# A nanobody against the helix and strand edge of yeast prefoldin

A glutamate projected from the middle of a helix on the target, prefoldin from Saccharomycetales, with hydrophobic side chains around it and the edge of a β-strand nearby. The starting nanobody lay across both helix and strand.

Target sequence: MATEREQFEQISADYAVIQKTMNELIISRQKLETQYQENKIVKDEFDILEKDPSSSSNKLYKLIGSILIPTNLADSQNNINKRITYIQSEISSVELKIKAQQAELETKREAILRLRSKIGSGVAA

Starting nanobody: QVQLVESGGGLVQAGGSLRLSCAASGSIGFILIMGWYRQAPGKQRELVATILSLGIAIYADSVKGRFTISRDNAKNTVYLQMNSLKPEDTAVYYCRHHVRRNGKIYGYWGQGTQVTVSS

Structure prediction before any mutation:
């Protein structure tokens, strides 16, 4: 029962919502990429410490705030590798969602153009 | 390429304090790790403290709670605040930086500064 004008307004509103969702996904991907780069740096730092023979003779302590926690380099490397893999998986998931939103935006854009043309034809005098 | 310049060493009585600093200059790139190592006569060089790019500090057991490492990324400088010094802390203290430049990691050493703790 929707008029062509009502259909145009609804599809245009849907387009705006999809575009907002896609913009949020793009921002989320950028945050994940930053996290990936930061964790890659930490991984390189632990790999450097592991290979340094001068670091192997004593127990090591990691300072977090004011608390010293004994550290095991192998466990730290395993944890950072798992976190990097998780972040890469999340980036892939977000990229797929962006592609899906882009496809839906194109479909809605085509529908808007068809309705605009149809409304213009109906105004013919 | 990169030069590391240490300062702040010297002679101090047991229980005293010293602050070491090490500034990097030259074609630095991105500094991953800043750290302090020491070598006492007749001993192997050992890690004292290191500080990662995100500010996580790692300490040897022998200095935990007495030494504090910090870094100033804007000045490419690492500091070591040494409190409650003991004669066994006597050593040459070396600054070490690891940097990433053009996809490669390079390690640099300072010339060392003598710290002597008298009883």
């Amino acid at each position: 029962m929707a008029t062509e004008r009502e259909q145009f307004e609804q599809i245009s509103a849907d387009y705006a919502v999809i575009q907002k969702t896609m913009n949020e996904l793009i921002i989320s991907r950028q945050k994940l990429e930053t996290q990936y780069q930061e964790n890659k740096i930490v991984k390189d730092e632990f790999d450097i410490l592991e290979k340094d023979p001068s670091s192997s003779s004593n127990k090591l302590y990691k300072l977090i705030g004011s608390i010293l926690i004994p550290t095991n380099l192998a466990d730290s490397q395993n944890n950072i590798n798992k976190r990097i893999t998780y972040i890469q998986s999340e980036i892939s998931s977000v990229e797929l969602k962006i592609k899906a939103q882009q496809a839906e935006l194109e479909t809605k854009r085509e529908a808007i153009l068809r309705l605009r043309s149809k409304i213009g034809s109906g105004v013919a005098a | 390429q990169v030069q590391l310049v240490e300062s702040g060493g010297g002679l101090v009585q047991a229980g005293g304090s010293l602050r070491l600093s090490c500034a990097a200059s030259g074609s630095i790139g991105f500094i991953l790790i800043m750290g302090w190592y020491r070598q006492a006569p007749g001993k192997q060089r050992e890690l004292v403290a290191t500080i990662l790019s995100l500010g996580i500090a790692i300490y040897a057991d022998s200095v935990k709670g007495r030494f504090t490492i910090s870094r100033d990324n804007a000045k490419n400088t690492v500091y070591l605040q040494m409190n409650s010094l003991k004669p066994e802390d006597t050593a040459v203290y070396y600054c070490r930086h690891h940097v990433r430049r053009n996809g490669k990691i390079y390690g640099y050493w300072g010339q060392g500064t003598q710290v002597t703790v008298s009883s």

The structures were predicted, and every change in binding reflects a model's assessment of that variant's interface, not a measurement. Numbering runs sequentially along each chain, without an antibody scheme. Each candidate was made from, and compared with, the best design so far, called the baseline.

## The helix face

The first candidate combined I to V at position 33 with A to L at position 57. The nanobody's I33, in CDR1, had rested against target E45, I48 and L49, while A57, in CDR2, shared a backbone hydrogen bond with target L63. The pair scored below the baseline. No reliable pose emerged, and neither swap could be singled out.

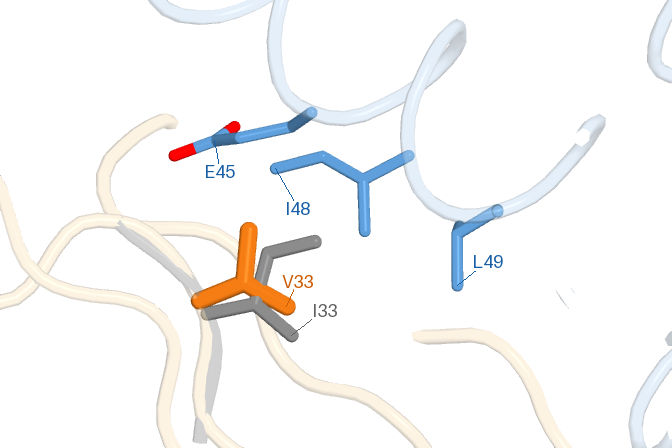
I to V at position 33 overlaid on the earlier pose near E45, I48 and L49, with the old side chain gray, the new one orange and target residues blue. The close-ups each come from a single predicted structure, whose polar contacts are dashed; the discussion ignores those that don't recur across predictions.

Next came two CDR2 swaps, L to F at position 52 and S to D at position 53. L52 had contacted target E45 and F46, and S53 had hydrogen-bonded to E45. Computed binding went down sharply, leaving the pose uncertain. An aspartate beside that glutamate might be repelled, though this pair could not isolate the effect.

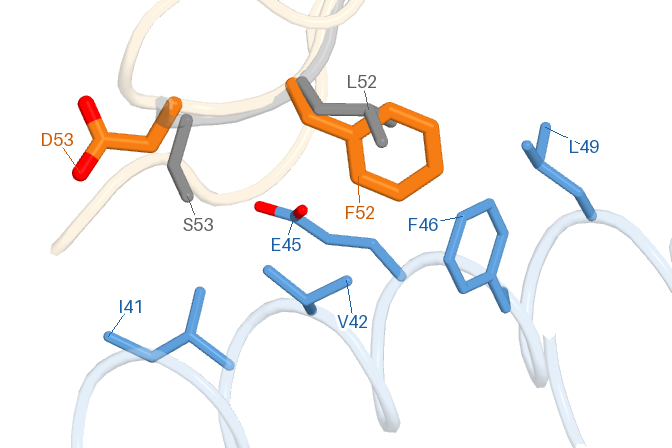
L to F at position 52 and S to D at position 53, overlaid near target V42, E45 and F46.

## The strand edge and D44

A to P at position 57 changed the residue whose backbone paired with target L63. This candidate scored above the baseline and replaced it. Proline kept the hydrogen bond and added packing against L63, and its ring may have stiffened CDR2 in a suitable shape. Elsewhere, the nanobody's D61 stopped packing against target K59, and its R100 came near the like-charged target K40.

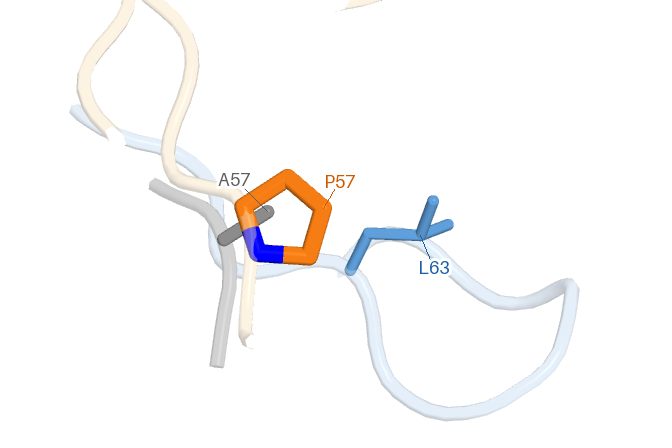
A to P at position 57, beside target L63.

In CDR3, R to Y at position 100 removed an arginine that lay near target K40 and formed a salt bridge with D44. The result scored far below the baseline. The model could not place it confidently, but losing the charge pair was a plausible cause.

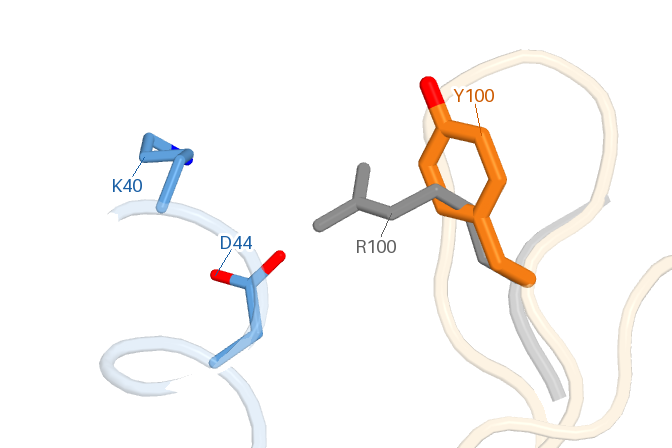
R to Y at position 100, overlaid near target K40 and D44.

I to Y at position 58 replaced a CDR2 side chain lying against target L60 and K62. Computed binding fell steeply. Without a trustworthy pose, there were no contacts to explain why.

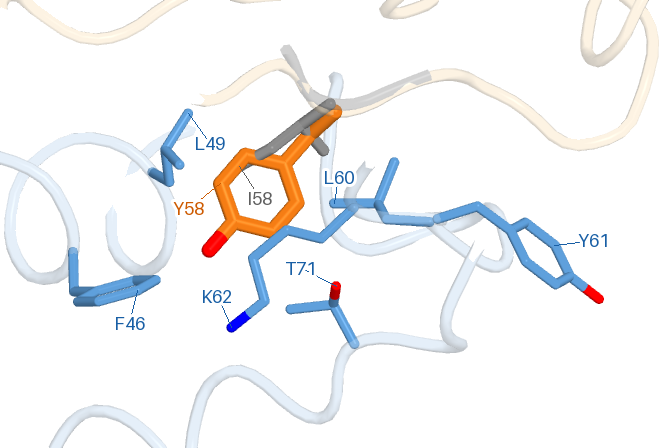
I to Y at position 58, overlaid near target L60, K62 and T71.

## The rim and neighboring contacts

The nanobody's L54, in CDR2, only grazed target V42 before the swap of L to R at position 54. Computed binding went down. Arginine just reached target Q35 and E38, and the pose shifted, costing framework Y37 its packing on target D52 and S54, and framework L47 its packing on S55. Those losses probably outweighed any attraction to E38.

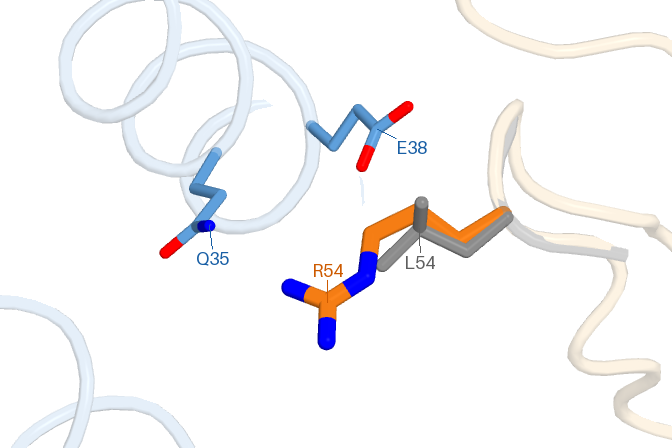
L to R at position 54 near target Q35 and E38, with the old binder laid onto the new pose.

R to K at position 96 altered a CDR3 residue in marginal contact with target D52. It scored below the baseline. Lysine did form a salt bridge with D52, and the nanobody's D61 gained a hydrogen bond to target Y61, but its T50 lost contact with target L49. The new polar contacts may not have repaid that hydrophobic loss.

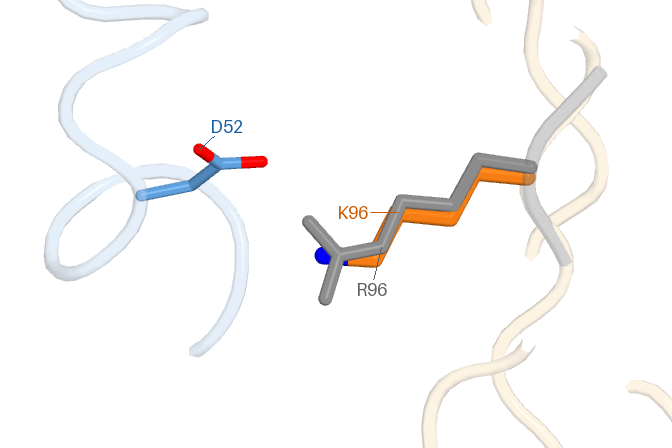
R to K at position 96, beside target D52.

Another candidate paired Y to W at position 59 with R to Y at position 96. The nanobody's Y59 had made a backbone hydrogen bond with target Y61 and leaned on L63 and L68, while R96 brushed D52. Computed binding dropped a long way. The pose was unresolved, so neither ring could be blamed individually.

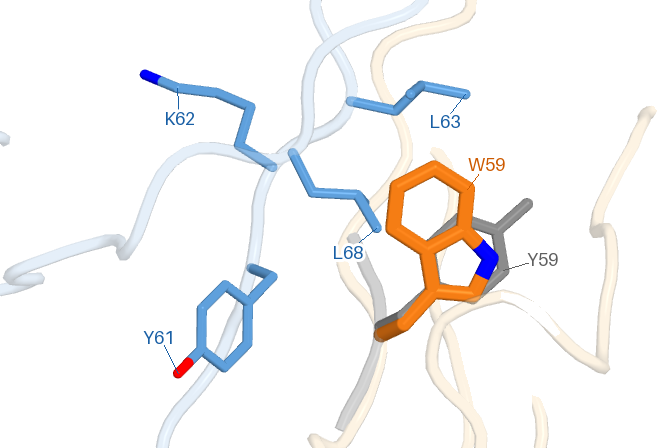
Y to W at position 59, overlaid near target Y61, L63 and L68.

F to W at position 30 arrived together with H to F at position 98. On the target helix, I41 had met the CDR1 phenylalanine and I48 the CDR3 histidine. This design scored below the baseline and gave no dependable pose. Extra bulk may have fitted the helix poorly at either site.

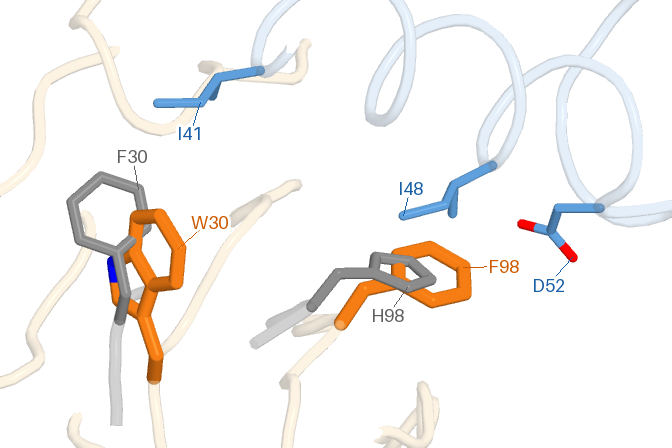
F to W at position 30 and H to F at position 98, near target I41, I48 and D52.

L to N at position 54 and I to M at position 56 changed CDR2 residues that had skimmed target V42 and rested on K62, respectively. Computed binding declined. The placement was too uncertain to suggest a cause.

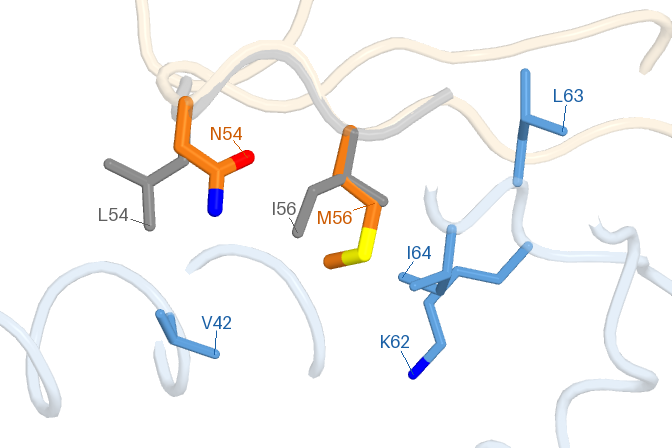
L to N at position 54 and I to M at position 56, overlaid near target V42, K62 and L63.

## Between helix and strand

I to Y at position 58 returned, now with I to N at position 33. I58 had touched target L60 and K62, and I33 had touched E45, I48 and L49. Computed binding went up, and both swaps entered the baseline.

N33 hydrogen-bonded to the backbone of target E45 while still packing against E45 and I48, and Y58 lay against K62 and T71. The nanobody's I56 and Y59 lost their packing on target K62 and L63. Since tyrosine alone had fared so poorly, asparagine may have anchored a pose that could accommodate it, although N33 was never tried by itself.

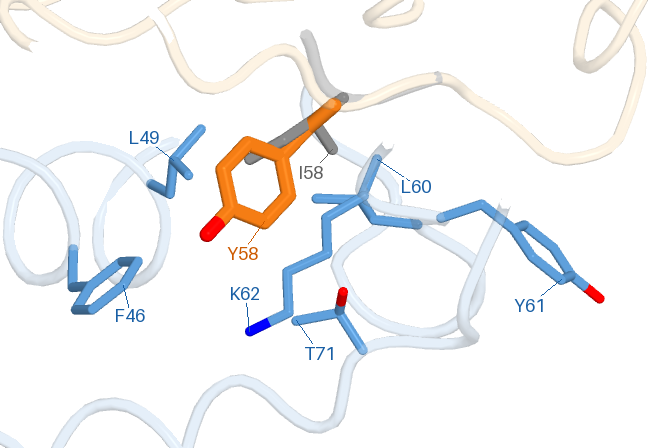
I to Y at position 58, near target F46, K62 and T71.

L to F at position 52 was then tried alone, at a point where the leucine touched only target E45. It scored above the baseline and was carried forward. The ring spread across target V42, E45, F46 and L49, apparently filling the hydrophobic patch better, and the nanobody's I56 and Y59 recovered their lost packing. The earlier drop with this swap could therefore have reflected the accompanying aspartate or the different background.

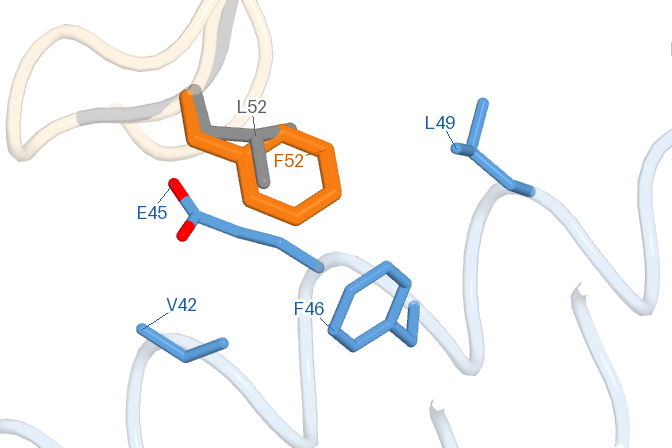
L to F at position 52, among target V42, E45, F46 and L49.

Y to F at position 58 took the hydroxyl off a ring that now contacted target F46, K62 and T71. Down went computed binding. The nanobody adopted a different pose, in which F58 kept only F46. The hydroxyl may have suited the polar surroundings of K62 and T71, though no hydrogen bond from it was seen.

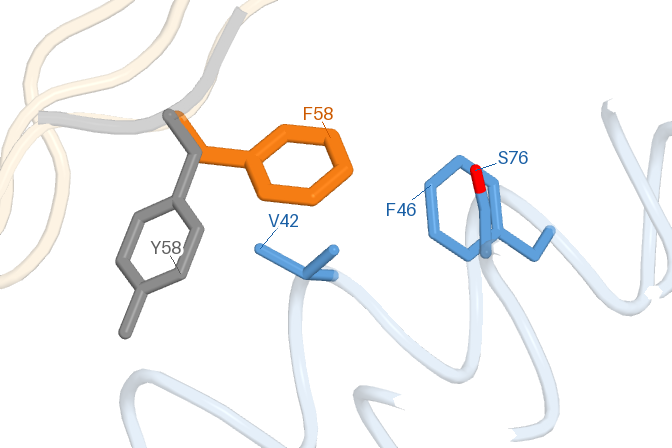
Y to F at position 58 near target V42, F46 and S76, with the old binder laid onto the new pose.

## The charged residues D44 and K62

R to E at position 100 reversed the charge of the side chain paired with target D44. The candidate scored far below the baseline, with no credible pose. Repulsion was possible, but neutral tyrosine had also done badly, so the missing salt bridge was the likelier common cause.

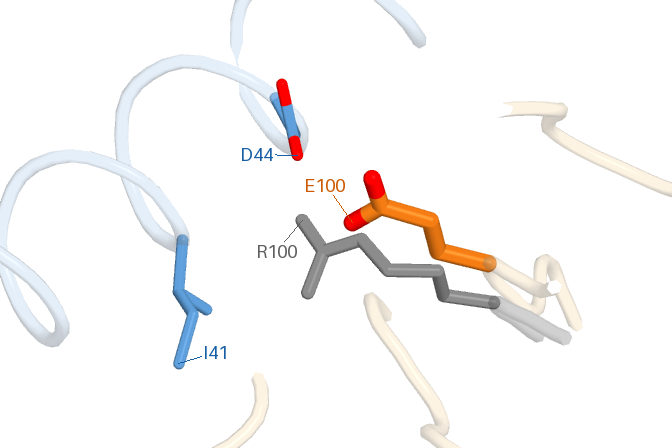
R to E at position 100, overlaid near target I41 and D44.

I to V at position 56 trimmed the side chain resting on target K62. Computed binding was essentially unchanged, and the baseline kept its isoleucine. Valine held the same contact, suggesting that the extra methyl group mattered little. Framework L47 also gained a backbone hydrogen bond to target N58.

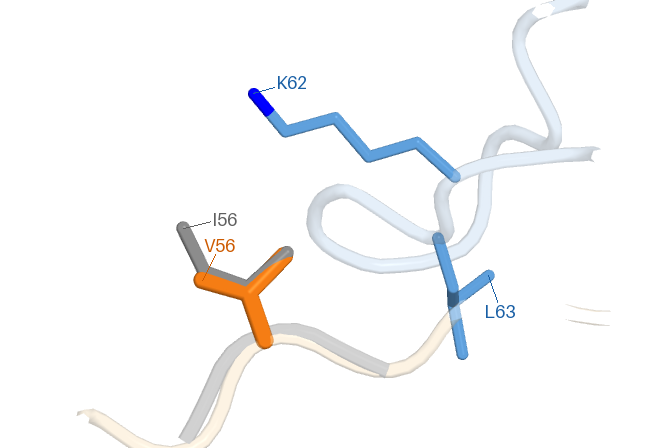
I to V at position 56, beside target K62 and L63.

## What this surface wants

The best design carried N33, F52, P57 and Y58. It scored far above the starting nanobody, with a moderately confident predicted interface.

Final nanobody: QVQLVESGGGLVQAGGSLRLSCAASGSIGFILNMGWYRQAPGKQRELVATIFSLGIPYYADSVKGRFTISRDNAKNTVYLQMNSLKPEDTAVYYCRHHVRRNGKIYGYWGQGTQVTVSS

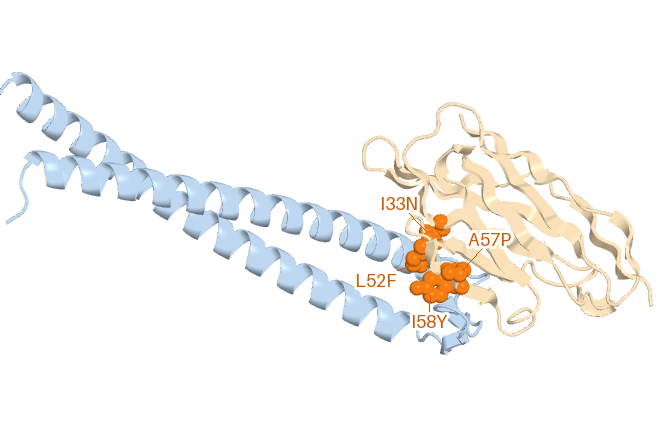
The final complex, with the target pale blue, the nanobody pale orange and the changed side chains as orange spheres.

On the helix, the predictions favored phenylalanine at nanobody position 52 to cover target V42, F46 and L49, and arginine at 100 to pair with D44. Target E45 was held by hydrogen bonds from S53 and, to its backbone, from N33. Along the strand, they favored proline at 57 against target L63 and tyrosine at 58, the latter only in company with N33. The nanobody's Y59 and D61 continued the backbone pairing, and position 56 accepted isoleucine or valine.

The predictions argued against removing the charge at 100 or the hydroxyl at 58, and against arginine at 54 or lysine at 96. Aspartate at 53 and the bulkier rings at 30, 59 and 98 deserved caution, but were only ever tested alongside another swap.